Researcher: The target is a fungal fucose-specific lectin, or possibly one domain of it: MAIVAHIESTGRYIMTYEYCGPQNCRVYYKVAESPLVFGDVEGIPLVSNDTAAVAPVGSPYVIWTPHPDRDDGSGLIIMNGASREEVFVNEDSALEDGWKMVDVGQWASYSRELRIVEVAGERRLLLANGGNMVSDSECNWVIVGVIPIPT

The starting minibinder is: MEADFTVKRPKDGKEVSVKVNLDDLDDDDKDASVKDLSLTITYDEENDTVIIVVKKGDNFQVMLKYGGKPVDEDDLEDLVELAIKVALEYR

In silico complex, binder last:
């Protein structure tokens, strides 16, 4: 599955997708000037640029949102794959070297959707997951986390 | 369309009336869909998290967890509205 987000601060677009090679699946991304054309160049494997160098897997979902702590037009790119406890965050201009893993606790899950919602006048990150219960084997539940926007 | 729910506040159990605005939903059979909803609100003290479970009929449920910061119980109406809209969207 491939998801595209508009990086409004730069006018560019990021696409995230899962690709499964002979041995492993990984999350990759591409950046383009158009939401419709991402070119022939291979995508860049998404890896956090911190001490753990974590590489997410699973069906990614990606969004862009204005930075919660700044009022200068900058923003955050937020991606969630199959991780139950982490999301991946990047600042607008720091793409290849700027991915970091943010531990959000058991709010992250197998992504169906990320979006920004407003609760009590504050923007929050909504993380919807599908199919599986985080704590149970029941498949008829949708678990939704609503948390502060991770930075 | 507005719907009216009586729920218990998580930390003190006080009953409050919550009004939910559903005007942005797609069709007129919303009344039937809303009438099949039941809500349970609990408070997970260990994680300081409000948990709203919305059941639609016998077979579909949404569990919305709200937290990551201290919960403002005065905003319960907004949380219930969000949980109901999400449950209707993902059913």

How does it sit?

Modeller: Binder strand 5 pairs backbone to backbone with the target strand spanning N140 to V146. Binder helix 2 rests against the target's V117, V119, A120 and L126, and reaches E113 and R115. Every residue I mention above 100 is the target's, and the rest are the binder's. Structures and outcomes alike are computed, with no laboratory measurement behind them.

Researcher: Any binding penalty from L64→K together with D75→N?

Modeller: Yes, a large predicted penalty. L64 in strand 5 lay against V144 and V146, and D75 in helix 2 touched A120. The mutant cannot be placed reliably on the target. A charge beside two valines is a plausible cause, but the mutations came together, so neither can be singled out.

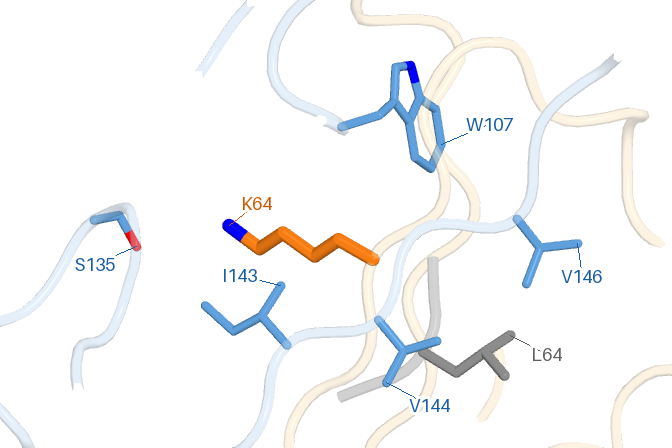
L64→K laid onto the earlier pose near V144 and V146, with the old side chain gray, the new one orange and target residues blue. The close-ups each come from a single predicted structure, whose polar contacts are dashed; only those that persist from model to model count as bonds in the text.

Researcher: I only have budget for mutants that improve binding. Does D78→F qualify?

Modeller: It doesn't; predicted binding goes down. D78 in helix 2 hydrogen-bonds to the backbone of A120. Phenylalanine touches V119 and A120 but cannot make that bond. K69 gains contact with R124, while D75 loses A120 and Y90 loses R112. The added hydrophobic contact apparently doesn't repay the losses.

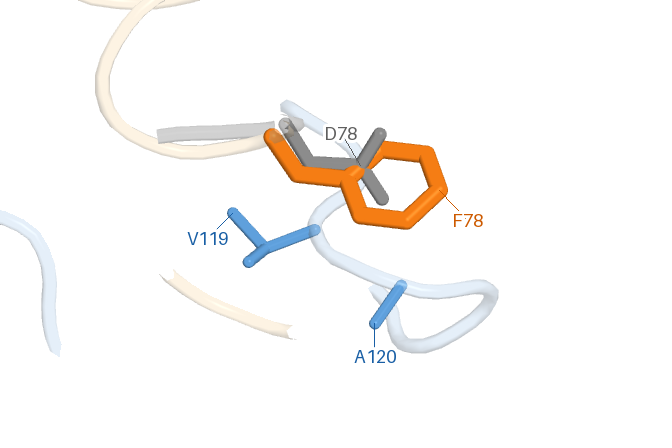
D78→F beside the target's V119 and A120.

Researcher: Is M63→Q an upgrade over the running best?

Modeller: No, it's a predicted downgrade. M63 in strand 5 touches W141, and its backbone pairs with V142 and V144. Glutamine still touches W141, but the pose changes and those backbone bonds disappear. A more polar side chain may support this stretch less well.

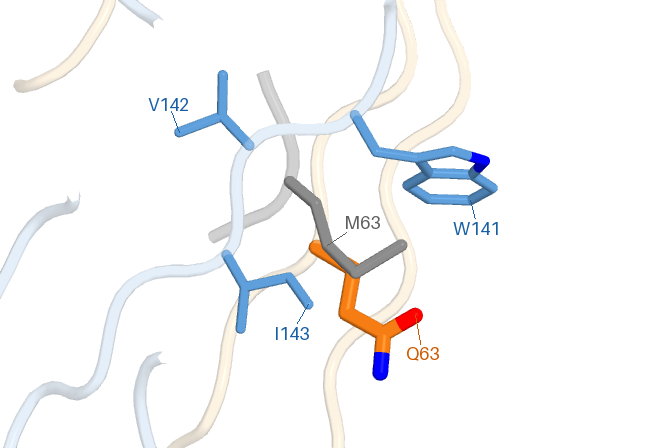
M63→Q with the target's W141, V142 and I143.

Researcher: True or false: the T49→E mutant binds less tightly than the running best.

Modeller: False; computed binding is roughly equal. Neither threonine nor glutamate at this strand 4 position makes lasting contact with the target, which probably explains why the added charge is tolerated.

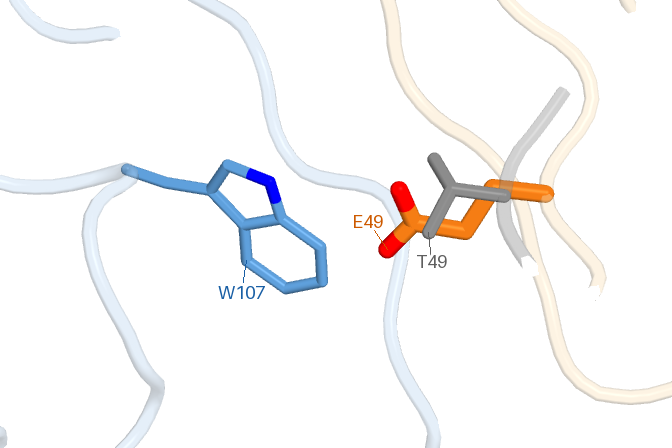
T49→E, with the target's W107 drawn.

Researcher: Statement: L64→D would impair recognition of the target. True?

Modeller: True, and the predicted damage is severe. Leucine's contact with V144 and V146 gives way to a complex with no dependable placement. This time position 64 changes alone. Covering a short, charged side chain with valines would strip away its water without offering a polar partner, a likely reason for the loss.

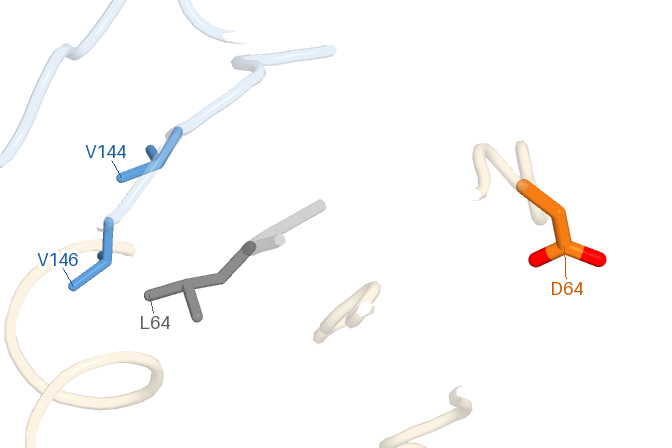
L64→D laid onto the earlier pose beside V144 and V146.

Researcher: Does G67→E carry a binding penalty?

Modeller: None; it's a predicted bonus. G67 in strand 5 hydrogen-bonds to R124 through its backbone. Glutamate keeps that bond, adds backbone pairing with V146, and leans against I147 and P148. Elsewhere, E89 no longer sits near the like charge of E113, and Y90 loses R112. No salt bridge appears for E67, so I infer a benefit from better strand pairing and more contact surface. This becomes the running best.

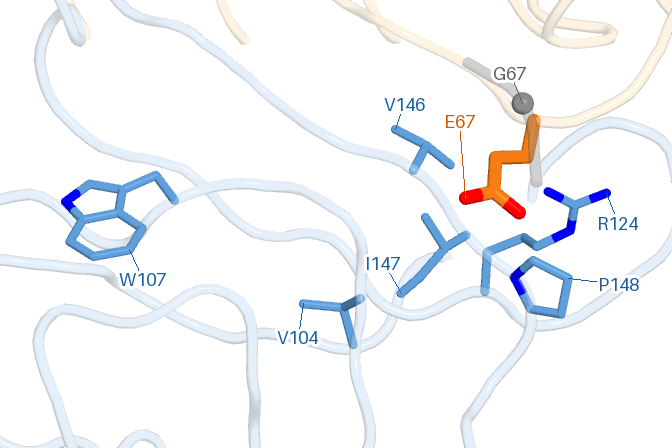
G67→E among the target's R124, V146, I147 and P148.

Researcher: Would L64→I earn a place in my budget for better binders?

Modeller: It wouldn't; predicted binding is flat. Isoleucine only grazes V144 and V146, and Q61 loses its backbone bond with N140, but V62 gains contact with V142 and D78 with V119. Keeping a hydrophobic side chain of the same size seems to suffice. Leucine stays.

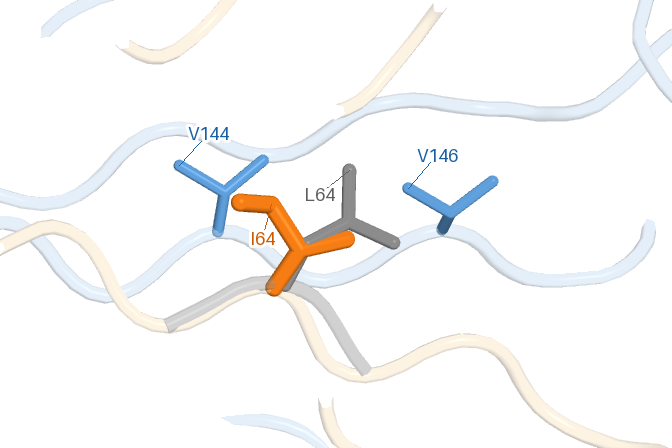
L64→I facing V144 and V146.

Researcher: Is D48→E with Q61→G an upgrade?

Modeller: Yes, a predicted upgrade. Position 48 in strand 4 has no steady target contact either way. In strand 5, G61 keeps the backbone bonds to N140 and V142 but gives up glutamine's contact with W141. K55 now reaches W141, and F60 touches N140. Removing the side chain may make room around the tryptophan, though neither mutation is tested alone. Both join G67→E in the running best.

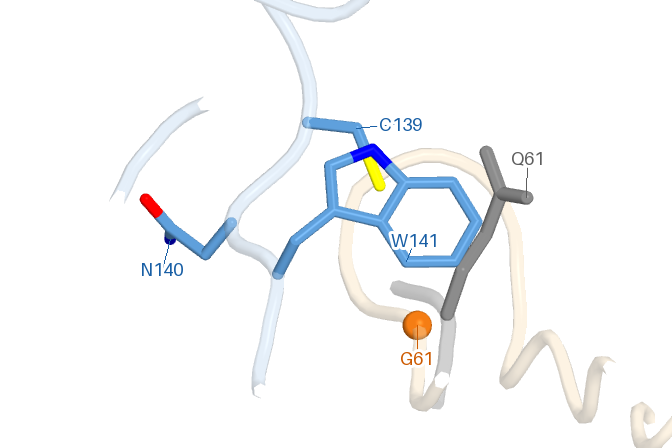
Q61→G next to the target's C139, N140 and W141.

Researcher: True or false: V53→I binds less tightly than the running best.

Modeller: False; the two are expected to bind about equally. In the running best, V53 in strand 4 touches W141, and isoleucine does the same. Its extra carbon brings no new partner, and valine stays.

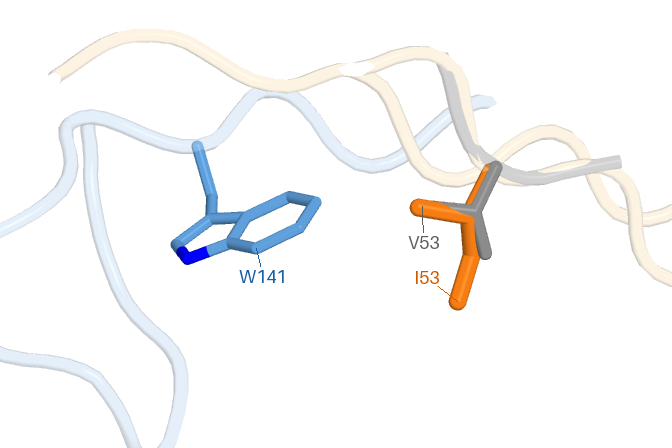
V53→I against the target's W141.

Researcher: Suppose I say M63→R would impair recognition. True?

Modeller: True, modelled recognition suffers. Arginine keeps methionine's backbone bonds to V142 and V144, and touches M133 and W141, which M63 doesn't in the running best. Y66 gains V119, but L82 loses it and Y90 loses A128. As with glutamine, a polar replacement seems to suit this position poorly, even though the strand stays paired here.

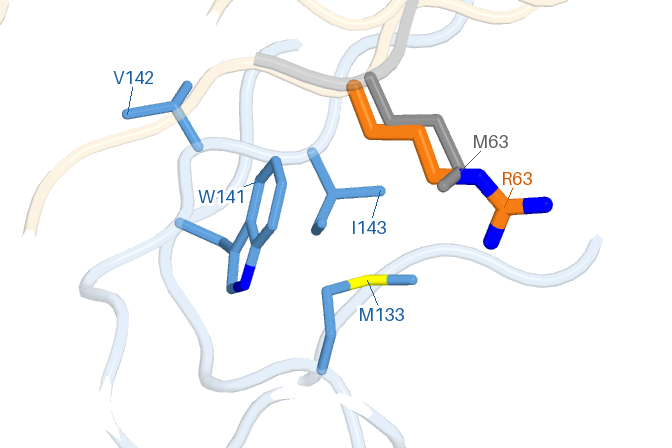
M63→R near the target's M133, W141, V142 and I143.

Researcher: Any penalty from E89→Q?

Modeller: Yes, a predicted penalty. E89 in helix 2 forms a salt bridge with R115, and neutral glutamine makes only a hydrogen bond there. M63, Y66 and Y90 pick up contacts, while L82 loses V119. The side chains are nearly the same shape, so the charge is probably what matters.

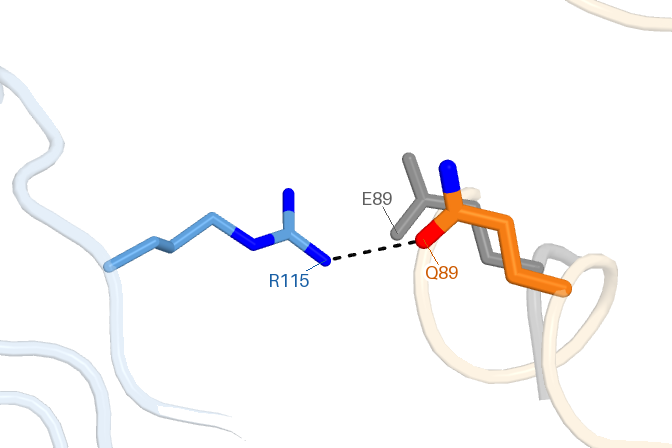
E89→Q facing the target's R115.

Researcher: On the same budget, does A32→V qualify?

Modeller: It doesn't; computed binding drops. Position 32 in helix 1 makes no lasting target contact as either residue. N59 loses its backbone bond with N140, and M63 gains W141. Valine suits helices less well than alanine and might disturb the fold, but the contacts give no direct explanation.

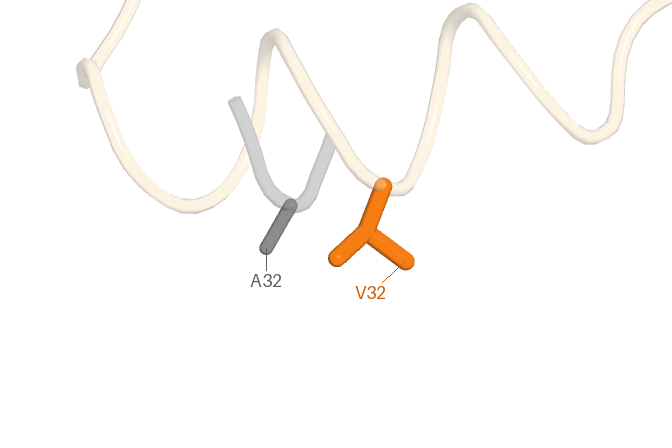
A32→V, with no target residue close enough to draw.

Researcher: Is D75→P an upgrade over the running best?

Modeller: No, it's a downgrade in the prediction. Proline touches A120 just as aspartate does. M63 gains W141, and V119 trades L82 for Y66 and D78. Proline's rigid ring and missing backbone NH may shift helix 2, though that is an inference.

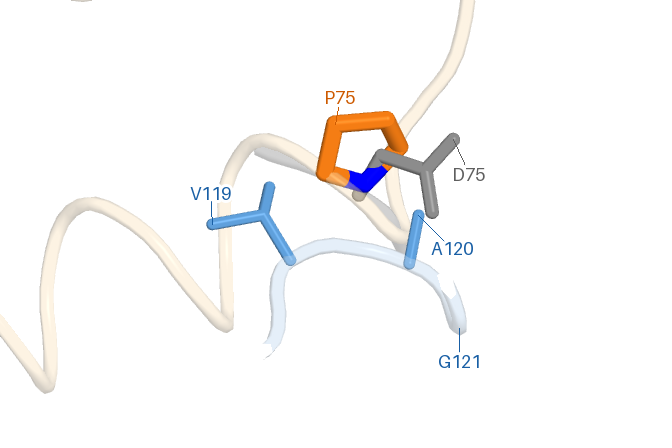
D75→P by the target's V119, A120 and G121.

Researcher: True or false: L64→H binds less tightly than the running best.

Modeller: True, it is predicted to bind less tightly. Histidine keeps leucine's contact with V144 but loses V146, while V62 gains V142. A flat, polar ring probably matches the two valines less well than leucine or isoleucine.

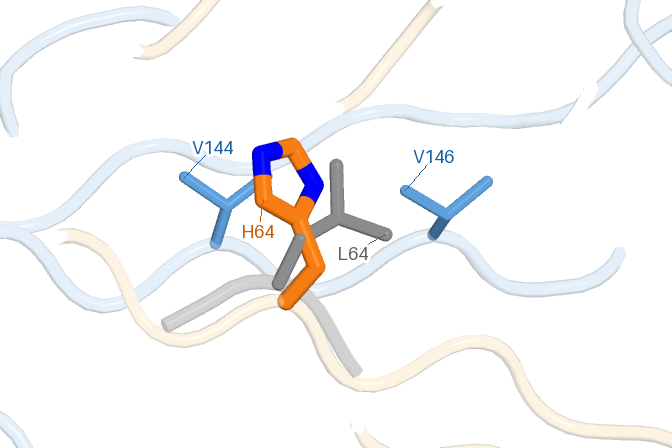
L64→H beside V144 and V146.

Researcher: Statement: M63→I with L64→A would impair recognition. True?

Modeller: True, predicted recognition falls sharply. I63 keeps the backbone bonds to V142 and V144 and adds contact with W141. A64 only brushes V144 and misses V146, and L82 loses V119. Too little hydrophobic bulk at 64 would fit the other mutants there, but the pair's effects cannot be separated.

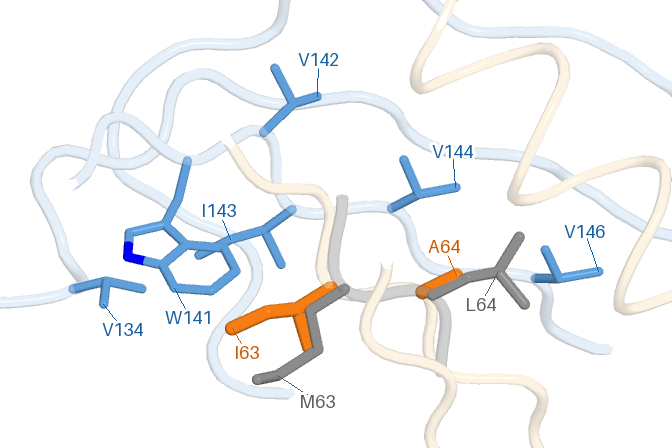
M63→I and L64→A along the target's W141 to V146.

Researcher: Which design comes out best overall?

Modeller: The one carrying D48→E, Q61→G and G67→E. It has a confidently modelled interface and is predicted to bind far better than the start.

Its sequence is: MEADFTVKRPKDGKEVSVKVNLDDLDDDDKDASVKDLSLTITYDEENETVIIVVKKGDNFGVMLKYEGKPVDEDDLEDLVELAIKVALEYR

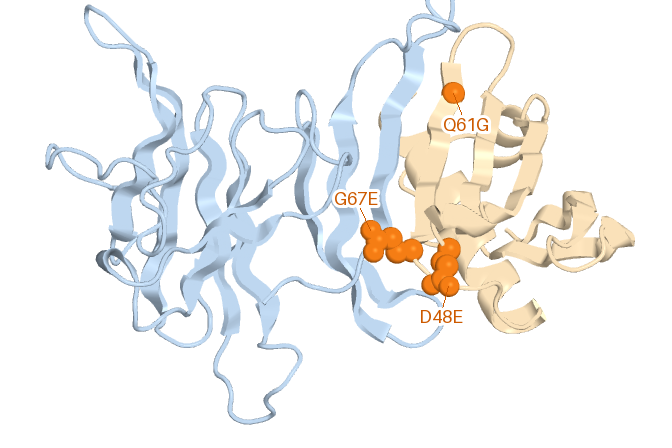
The final complex, with the target pale blue, the binder pale orange and the side chains that differ from the start as orange spheres.

Researcher: So what does this target want from a binder?

Modeller: The predictions favor a strand paired with the target's N140 to V146, through the backbones of binder residues 59, 61, 63, 65 and 67. Along it, they favor methionine over glutamine or arginine at 63, leucine or isoleucine at 64 facing the valines, and glutamate over glycine at 67. Glycine at 61 does well alongside E48, with V53 and K55 meeting W141.

On helix 2, they favor D78 bonding to the A120 backbone and a negative charge at 89 for R115. L79, L82 and Y90 cover the target's hydrophobic residues, though none is varied here. The predictions argue against charged, polar or probably very small side chains at 64, phenylalanine at 78, proline at 75 and valine at 32. Extra contacts alone bring no assured gain when strand pairing or existing polar bonds are given up.